# Side-chain replacements in a minibinder against Bud32

The target is Bud32, a component of the tRNA A-37 threonylcarbamoyl transferase, from Roseobacteraceae.

Target sequence: MAEMDYRAPLSVDDELKMLVETRAREAGPRVEKMQAEGKTFWIKRPEILGLRYRLQKGDPQKAFARERLAYQEMNAAGAPVPQVVADGDDFLVLPDCGPDLRAQLNQDRAAGELRDLLMNASGALGAFHRLGFAHGRPSPKDMCLVEGHVLLLDFERYMPRNNTPNGQARDLVVFAFNVAAHSPKVRDSLNEAMRVYRDGAPVGIWPLAQRWCRRMKWADWLTKPIQNRKDGRSKEFSAIPVVMDLFLTPR

Starting binder: DDLDDEFGEFYDDFAEDLFDAFIYVQWLLDGDGLKAVKDYFSPEEIERAQLMLKYVIKLLKKS

Here is the predicted structure of the unmutated complex.
């Protein structure tokens, strides 16, 4: 298969871009789906908060500006993220990227197909980290597959101060935890996924992720009594020992 | 049951919220304590982490 520019499938001429920009500049929900000329777009806007909420949650305009700048920097660096269609002070327009990767990893498909999808996700995270970025809280729920390439989404919680080896190590552990917690069909592929990640990522991240898991071992011990519960949210707690073994067992 | 009703807000992002709760505790235990927490977490994120810890504690008491 030829190398695809993930921006190529979405042809957006000046008139279509103007139409989408006009809608994005109007009042609307924080996240809005828009269809025009057979194409689907997502419009993101800052939260509209009263003064009291701003004192509690922080400035939504600063958070939005941070996400918008993140996309600009990541697009310029060639990171595996969606290409911005249009943006301004109060809006950001992104192409539709289809169903999230968690939904896809949980489908009733051949085990080999699910394994390959996980390898693609791990590779994308590795490439993202090689460019110096940290997502903050990567999860298959915030990833998509566009023409064979996994793209990372949702940078509302992205913080430039976390663009460090330690921030990238936490990303890796969170990613592995989310996979283990929510996509049990691919748990057995996690060791290979970590190898694929390491092939593309900076070398020093793996030892830092191991150190992080070692420091967090108390969480494994504290939650032992609830890791095998059969009701409620037990599967997420059962992912804790899976992640500890993944990072802390010698290979 | 009662815990699912009280803590249903964690339904969509449970793994992320659980992970954040453990980071929150770990950083409070480190020497940089509250400063590191405030530098990393927004006030809303701190509130969610504390609520998740309350949930975990209630689950442990029922075990």
């Amino acid at each position: 298969m030829a190398e695809m520019d993930y921006r190529a499938p979405l042809s957006v001429d000046d008139e279509l871009k103007m139409l989408v920009e006009t809608r994005a500049r109007e009042a609307g929900p924080r996240v809005e789906k828009m269809q025009a000329e057979g194409k689907t777009f997502w419009i993101k806007r800052p939260e509209i908060l009263g003064l009291r909420y701003r004192l509690q949650k922080g400035d939504p305009q600063k958070a939005f500006a941070r996400e918008r700048l993140a996309y600009q920097e990541m697009n310029a660096a060639g990171a595996p993220v969606p290409q911005v269609v249009a943006d301004g002070d109060d809006f950001l327009v992104l192409p539709d990227c289809g169903p999230d990767l968690r939904a896809q990893l949980n489908q009733d498909r051949a085990a080999g197909e699910l394994r390959d999808l996980l390898m693609n996700a791990s590779g994308a995270l590795g490439a993202f980290h090689r460019l110096g970025f940290a997502h903050g809280r990567p999860s298959p729920k915030d990833m998509c597959l566009v023409e064979g390439h996994v793209l990372l989404l949702d940078f509302e919680r992205y913080m430039p101060r976390n663009n460090t080896p330690n921030g990238q190590a936490r990303d890796l552990v969170v990613f592995a935890f989310n996979v283990a917690a929510h996509s049990p069909k691919v748990r057995d592929s996690l060791n290979e996924a970590m190898r694929v990640y390491r092939d593309g990522a900076p070398v020093g991240i793996w030892p830092l992720a191991q150190r992080w898991c070692r420091r967090m071992k108390w969480a494994d011990w504290l939650t032992k009594p609830i890791q095998n519960r059969k009701d409620g949210r037990s599967k997420e707690f059962s992912a804790i020992p899976v992640v500890m073994d993944l990072f802390l067992t010698p290979r | 049951d009662d815990l699912d009703d009280e803590f249903g807000e964690f339904y969509d992002d449970f793994a992320e919220d659980l992970f954040d709760a453990f980071i929150y505790v770990q950083w409070l235990l480190d020497g940089d304590g509250l400063k590191a927490v405030k530098d990393y977490f927004s006030p809303e994120e701190i509130e969610r982490a504390q609520l998740m810890l309350k949930y975990v504690i209630k689950l442990l008491k029922k075990s």

## The site

The binder has 63 residues, so all higher numbers belong to the target. Its helices 2 and 4 cover a largely helical, hydrophobic target surface that includes F177, W212, M216, W218, L222, I226 and F237. Basic target residues K141, R137, R157 and R215 pair with binder carboxylates.

All structures and binding effects here are computed estimates, untested by experiment. Each mutant is made from and compared with the reference, the best design so far, initially the starting binder.

## F14E and F22Y

In helix 2, binder F14 lies against target R233, E236 and F237, and F22 against M216, W218, A219 and I240. Replacing both gives a large predicted loss. E14 finds no stable partner, and Y22 loses W218. Added polarity probably suits neither position, though the effects cannot be separated.

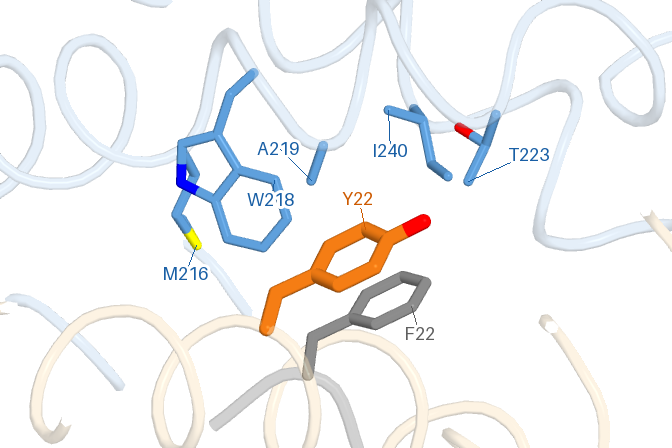
F22Y beside target M216, W218, A219 and I240, with the old side chain gray, the new one orange and target residues blue. Only one of the repeated predictions is pictured each time, with dashes for its possible hydrogen bonds; some don't hold up in repeat predictions, and the text doesn't count them.

## F22M and L59F

This mutant changes F22 together with L59, which touches target I226 and F237 from helix 4. A loss is predicted. F59 adds R229, but M22 keeps only M216 and A219, suggesting that a flexible chain fills the pocket less well than a ring.

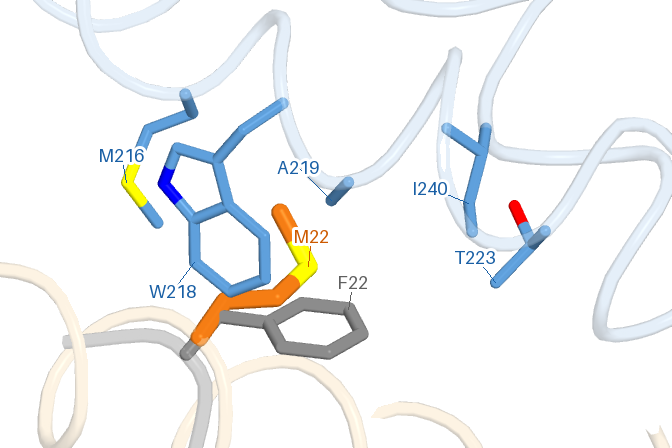
F22M among target M216, W218, A219 and I240.

## F22W and D39L

The ring at 22 grows, and leucine replaces D39 of helix 3, whose backbone hydrogen-bonds to target R161. The result is a predicted loss. W22 lacks the W218 contact, and L39 only grazes R161. Either a poorly fitting indole or the missing hydrogen bond could be responsible.

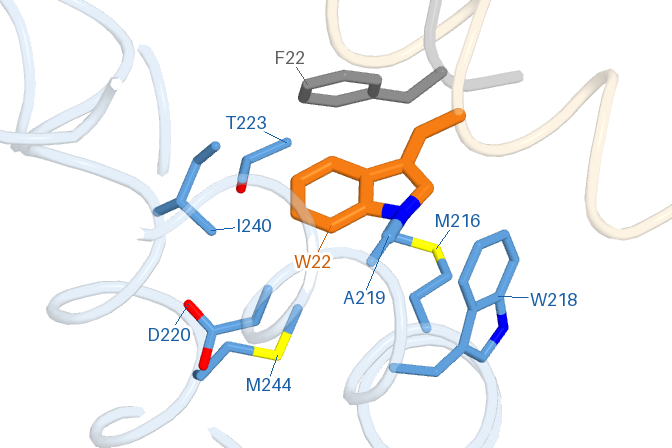
F22W with target M216, W218, A219 and I240.

## I23N and Y55F

Binder I23 rests on target R170 and W212, and Y55 on R233 and F237. Here the predicted loss is large. The mutant cannot be placed reliably on the target, so there are no contacts to interpret, although polar asparagine is plausibly a poor neighbor for W212.

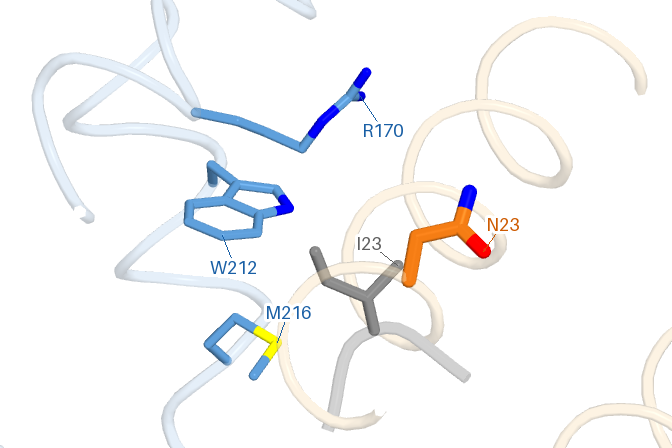
I23N with target R170, W212 and M216.

## D20E and F41D

Binder D20 forms salt bridges with target R137 and R157, while loop residue F41 brushes R161. The pair brings a large predicted loss. E20 loses both bridges, and D41 meets target R66 and M159. The bridges may depend on side-chain length as well as charge, or removing F41 may disturb the binder's fold.

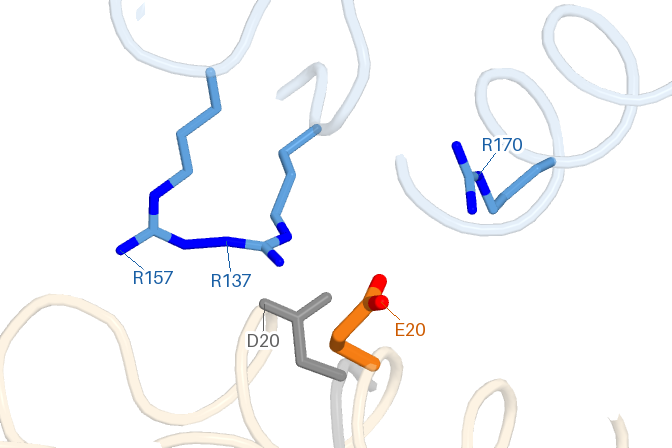
D20E near target R137, R157 and R170.

## V25M and L60Y

Binder V25 touches target W218, and L60, late in helix 4, covers L222, P225 and I226. This mutant shows a predicted loss. M25 retains W218, but Y60 gives up I226, and binder hydrogen bonds to R233 and R161 disappear. The bulkier side chains may shift the binder's seating.

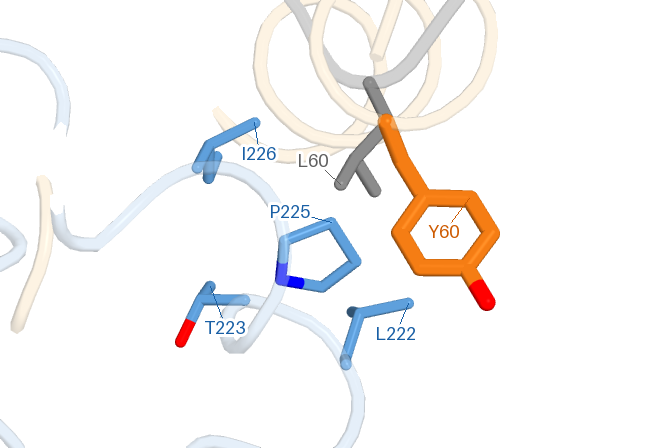
L60Y beside target L222, P225 and I226.

## F10R and L29R

Binder loop residue F10 hydrogen-bonds through its backbone to target R233, while L29 in helix 2 has no lasting partner. The arginines yield a predicted gain, and both enter the reference. R10 makes no persistent contact, but R29 lies against W218, and binder D13 and A15 reach H182. A favorable pairing of arginine with the aromatic ring is a plausible contributor.

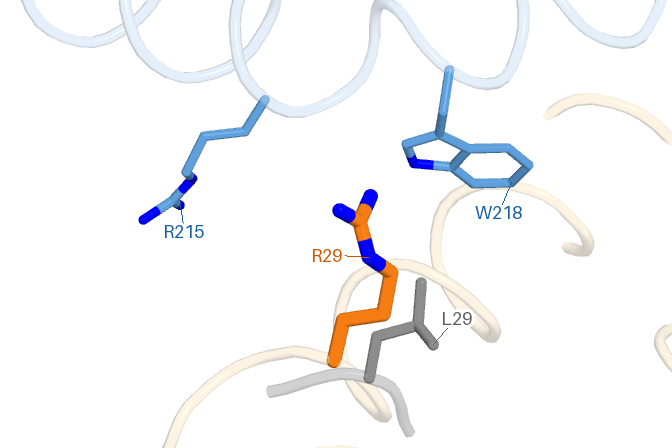
L29R with target R215 and W218.

## F41I and S63N

In this reference, F41 lightly touches target R137 and R157, as terminal S63 does P225 and I226. A large predicted loss follows. N63 hydrogen-bonds to the P225 backbone, while I41 has no stable target contact. These contacts hardly explain the result, which may reflect packing within the binder.

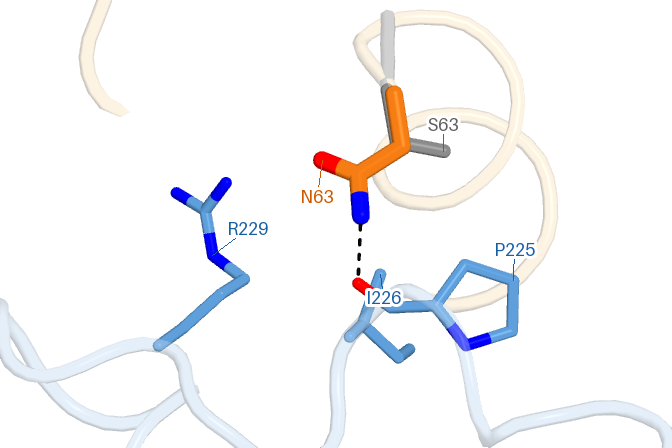
S63N near target P225, I226 and R229.

## D13E and L60A

Binder loop residue D13 pairs with target R102 and hydrogen-bonds to H182, while L60 covers L222, P225 and I226. The outcome is a predicted gain, making this the reference. E13 bridges to K141, and binder E16 moves from K141 and the like-charged D142 toward R137 and H182. This polar rearrangement may outweigh the sparse packing of A60.

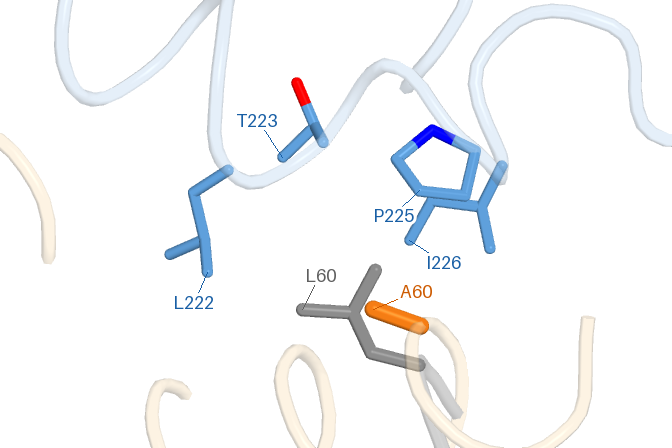
L60A beside target L222, P225 and I226.

## F14D and L18F

Binder F14 and L18 share target F237, and F14 also contacts R233 and E236. Their replacement produces a large predicted loss. F18 gains neighbors, but D14 turns to K141, which binder E13 releases. As with F14E, an acid seems unable to substitute for the ring's packing.

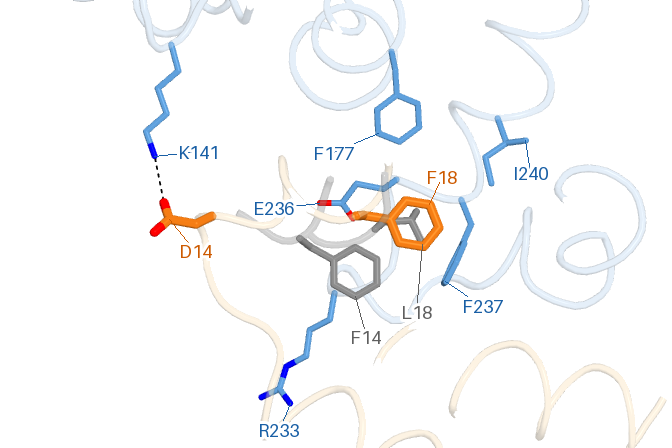
L18F and F14D among target K141, F177, R233, E236 and F237.

## Y11D and S63N

The backbone of binder Y11 hydrogen-bonds to target R233, and S63 touches P225. Predicted binding is essentially unchanged, and the reference stays. D11 only skims R233, while N63 adds I226. Tolerance of N63 here suggests that F41I drove the earlier loss, although the backgrounds differ.

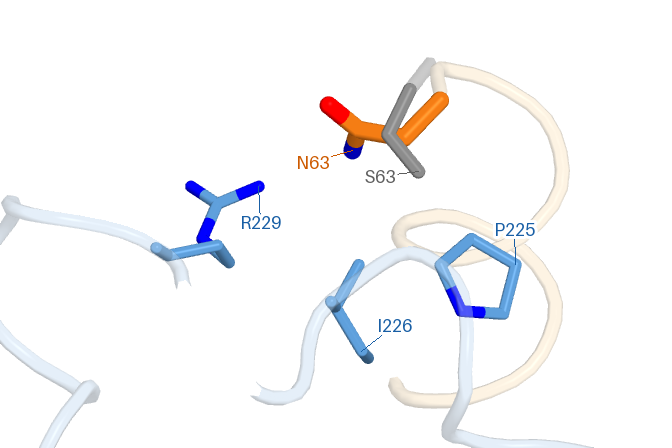
S63N with target P225, I226 and R229.

## R10Q and V56W

Binder R10 grazes target R233, and V56 in helix 4 sits against L222 and F237. The mutant incurs a large predicted loss. Q10 has no steady partner, while W56 extends to W218 and T223, and binder F22 loses W218. The indole probably crowds the neighboring helix.

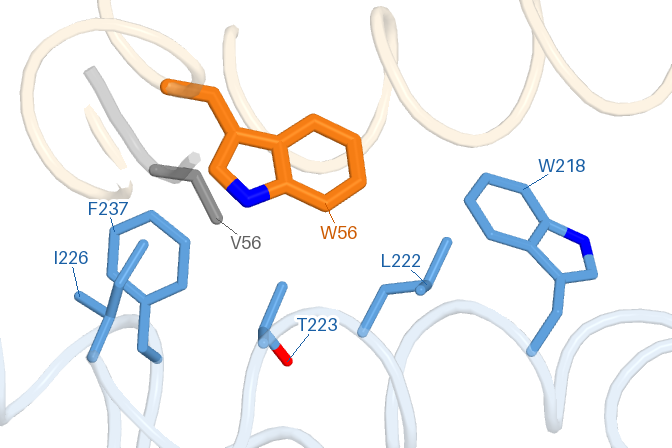
V56W among target W218, L222, T223 and F237.

## D30L and V56I

Loop residue D30, the salt-bridge partner of target R215, changes along with V56, which contacts L222 and F237. The prediction is a loss. L30 touches R215 without pairing charges, and I56 keeps only L222. Either missing interaction could account for it.

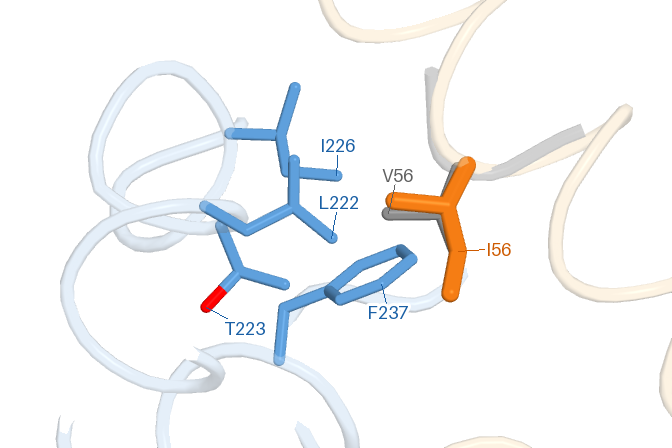
V56I near target L222 and F237.

## R29V and S63T

Binder R29 lies on target W218 and hydrogen-bonds to the R215 backbone, while S63 meets P225. A large loss is predicted. T63 preserves its contact, but V29 holds neither partner, pointing to the value of arginine's reach and hydrogen-bond donors.

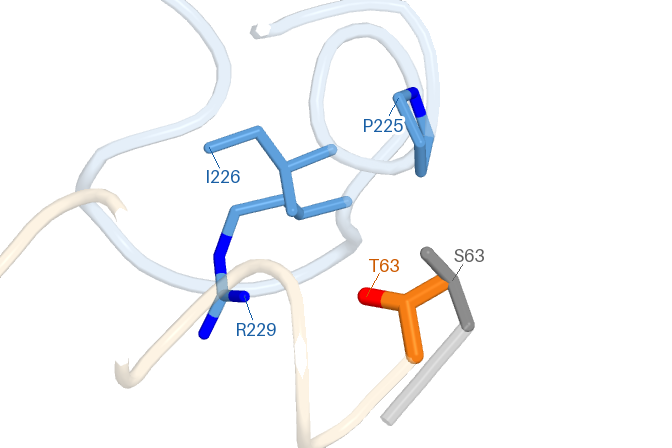
S63T beside target P225, I226 and R229.

## F22W and I23M

Binder F22 occupies the pocket of target M216, W218, A219 and I240, beside I23 on W212. Changing both leads to a large predicted loss. W22 keeps the same neighbors, but M23 scarcely reaches W212, and binder E16 leaves H182. A larger ring or the loss of isoleucine's branched shape may unsettle helix 2.

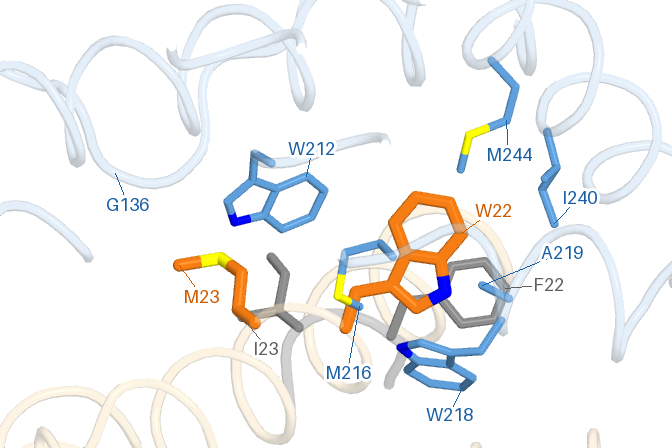
F22W and I23M with target W212, M216, W218, A219 and I240.

## Y11S and F22Y

Binder Y11 contributes a backbone hydrogen bond to target R233, and F22 fills its nonpolar pocket. The predicted loss is again large. S11 keeps the bond, whereas Y22 loses M216 and W218. Both tyrosine mutants are consistent with a pocket that accommodates a hydroxyl poorly.

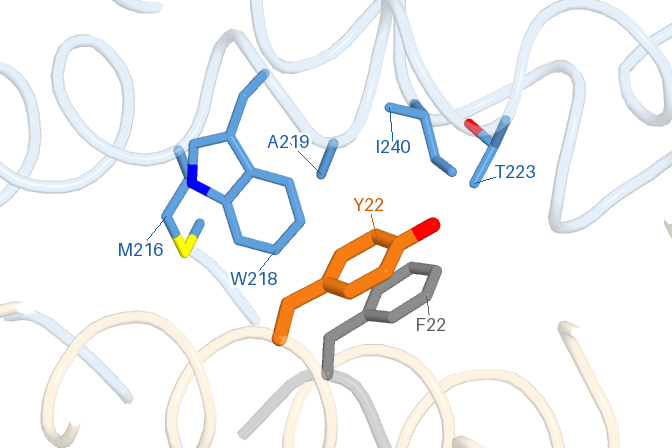
F22Y among target M216, W218, A219 and I240.

## W27F and A60L

W27 in helix 2 touches target R170, and A60 makes only glancing contact with L222, P225 and I226. This mutant gives a predicted gain and becomes the reference. F27 reaches W212 as well as R170, and L60 restores the packing of helix 4 on its patch. Better hydrophobic fit at either position could contribute.

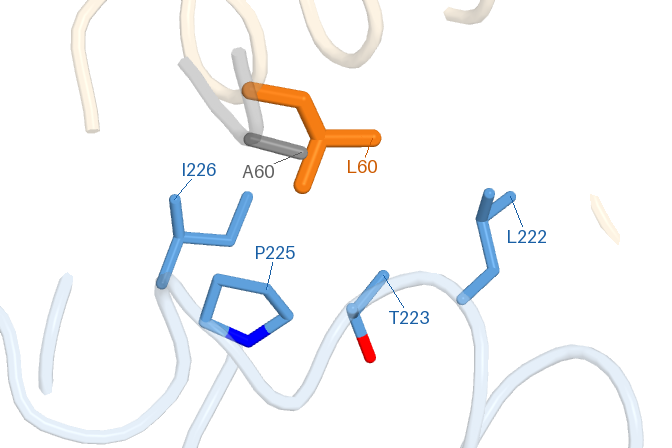
A60L beside target L222, P225 and I226.

## The resulting design

The best design carries F10R, D13E, W27F and L29R, with leucine again at 60, and shows a large predicted gain over the start.

Final binder: DDLDDEFGERYDEFAEDLFDAFIYVQFLRDGDGLKAVKDYFSPEEIERAQLMLKYVIKLLKKS

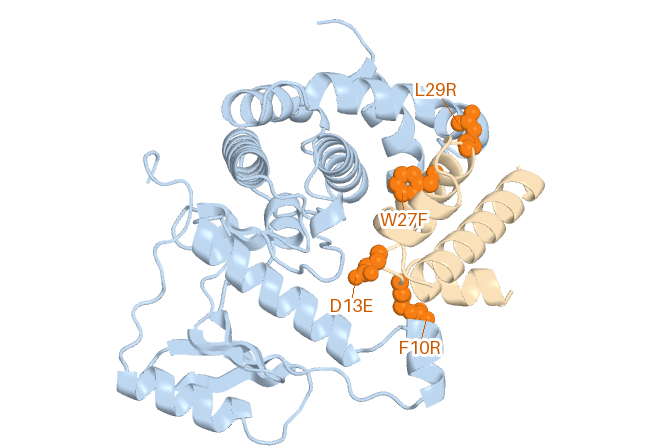
The final complex, with the target pale blue, the binder pale orange and side chains that differ from the start as orange spheres.

## What the target wants

Because the replacements come in pairs, preferences at single positions are inferences. The predictions favor a closely fitted hydrophobic face on the binder, with phenylalanine at 14 and 22, isoleucine at 23 and compact valine at 56. L18, F19, F27 and L60 extend that face, although alanine at 60 is tolerated alongside E13.

Around it, they favor binder R29 against target W218 and the R215 backbone, and acids of suitable reach: E13 for target K141, D20 for R137 and R157, and D30 for R215. Positions 11 and 63 appear more permissive. The predictions argue against acids at 14, tyrosine, tryptophan or methionine at 22, extra bulk at 56, and replacing F41 merely because it makes little contact with the target.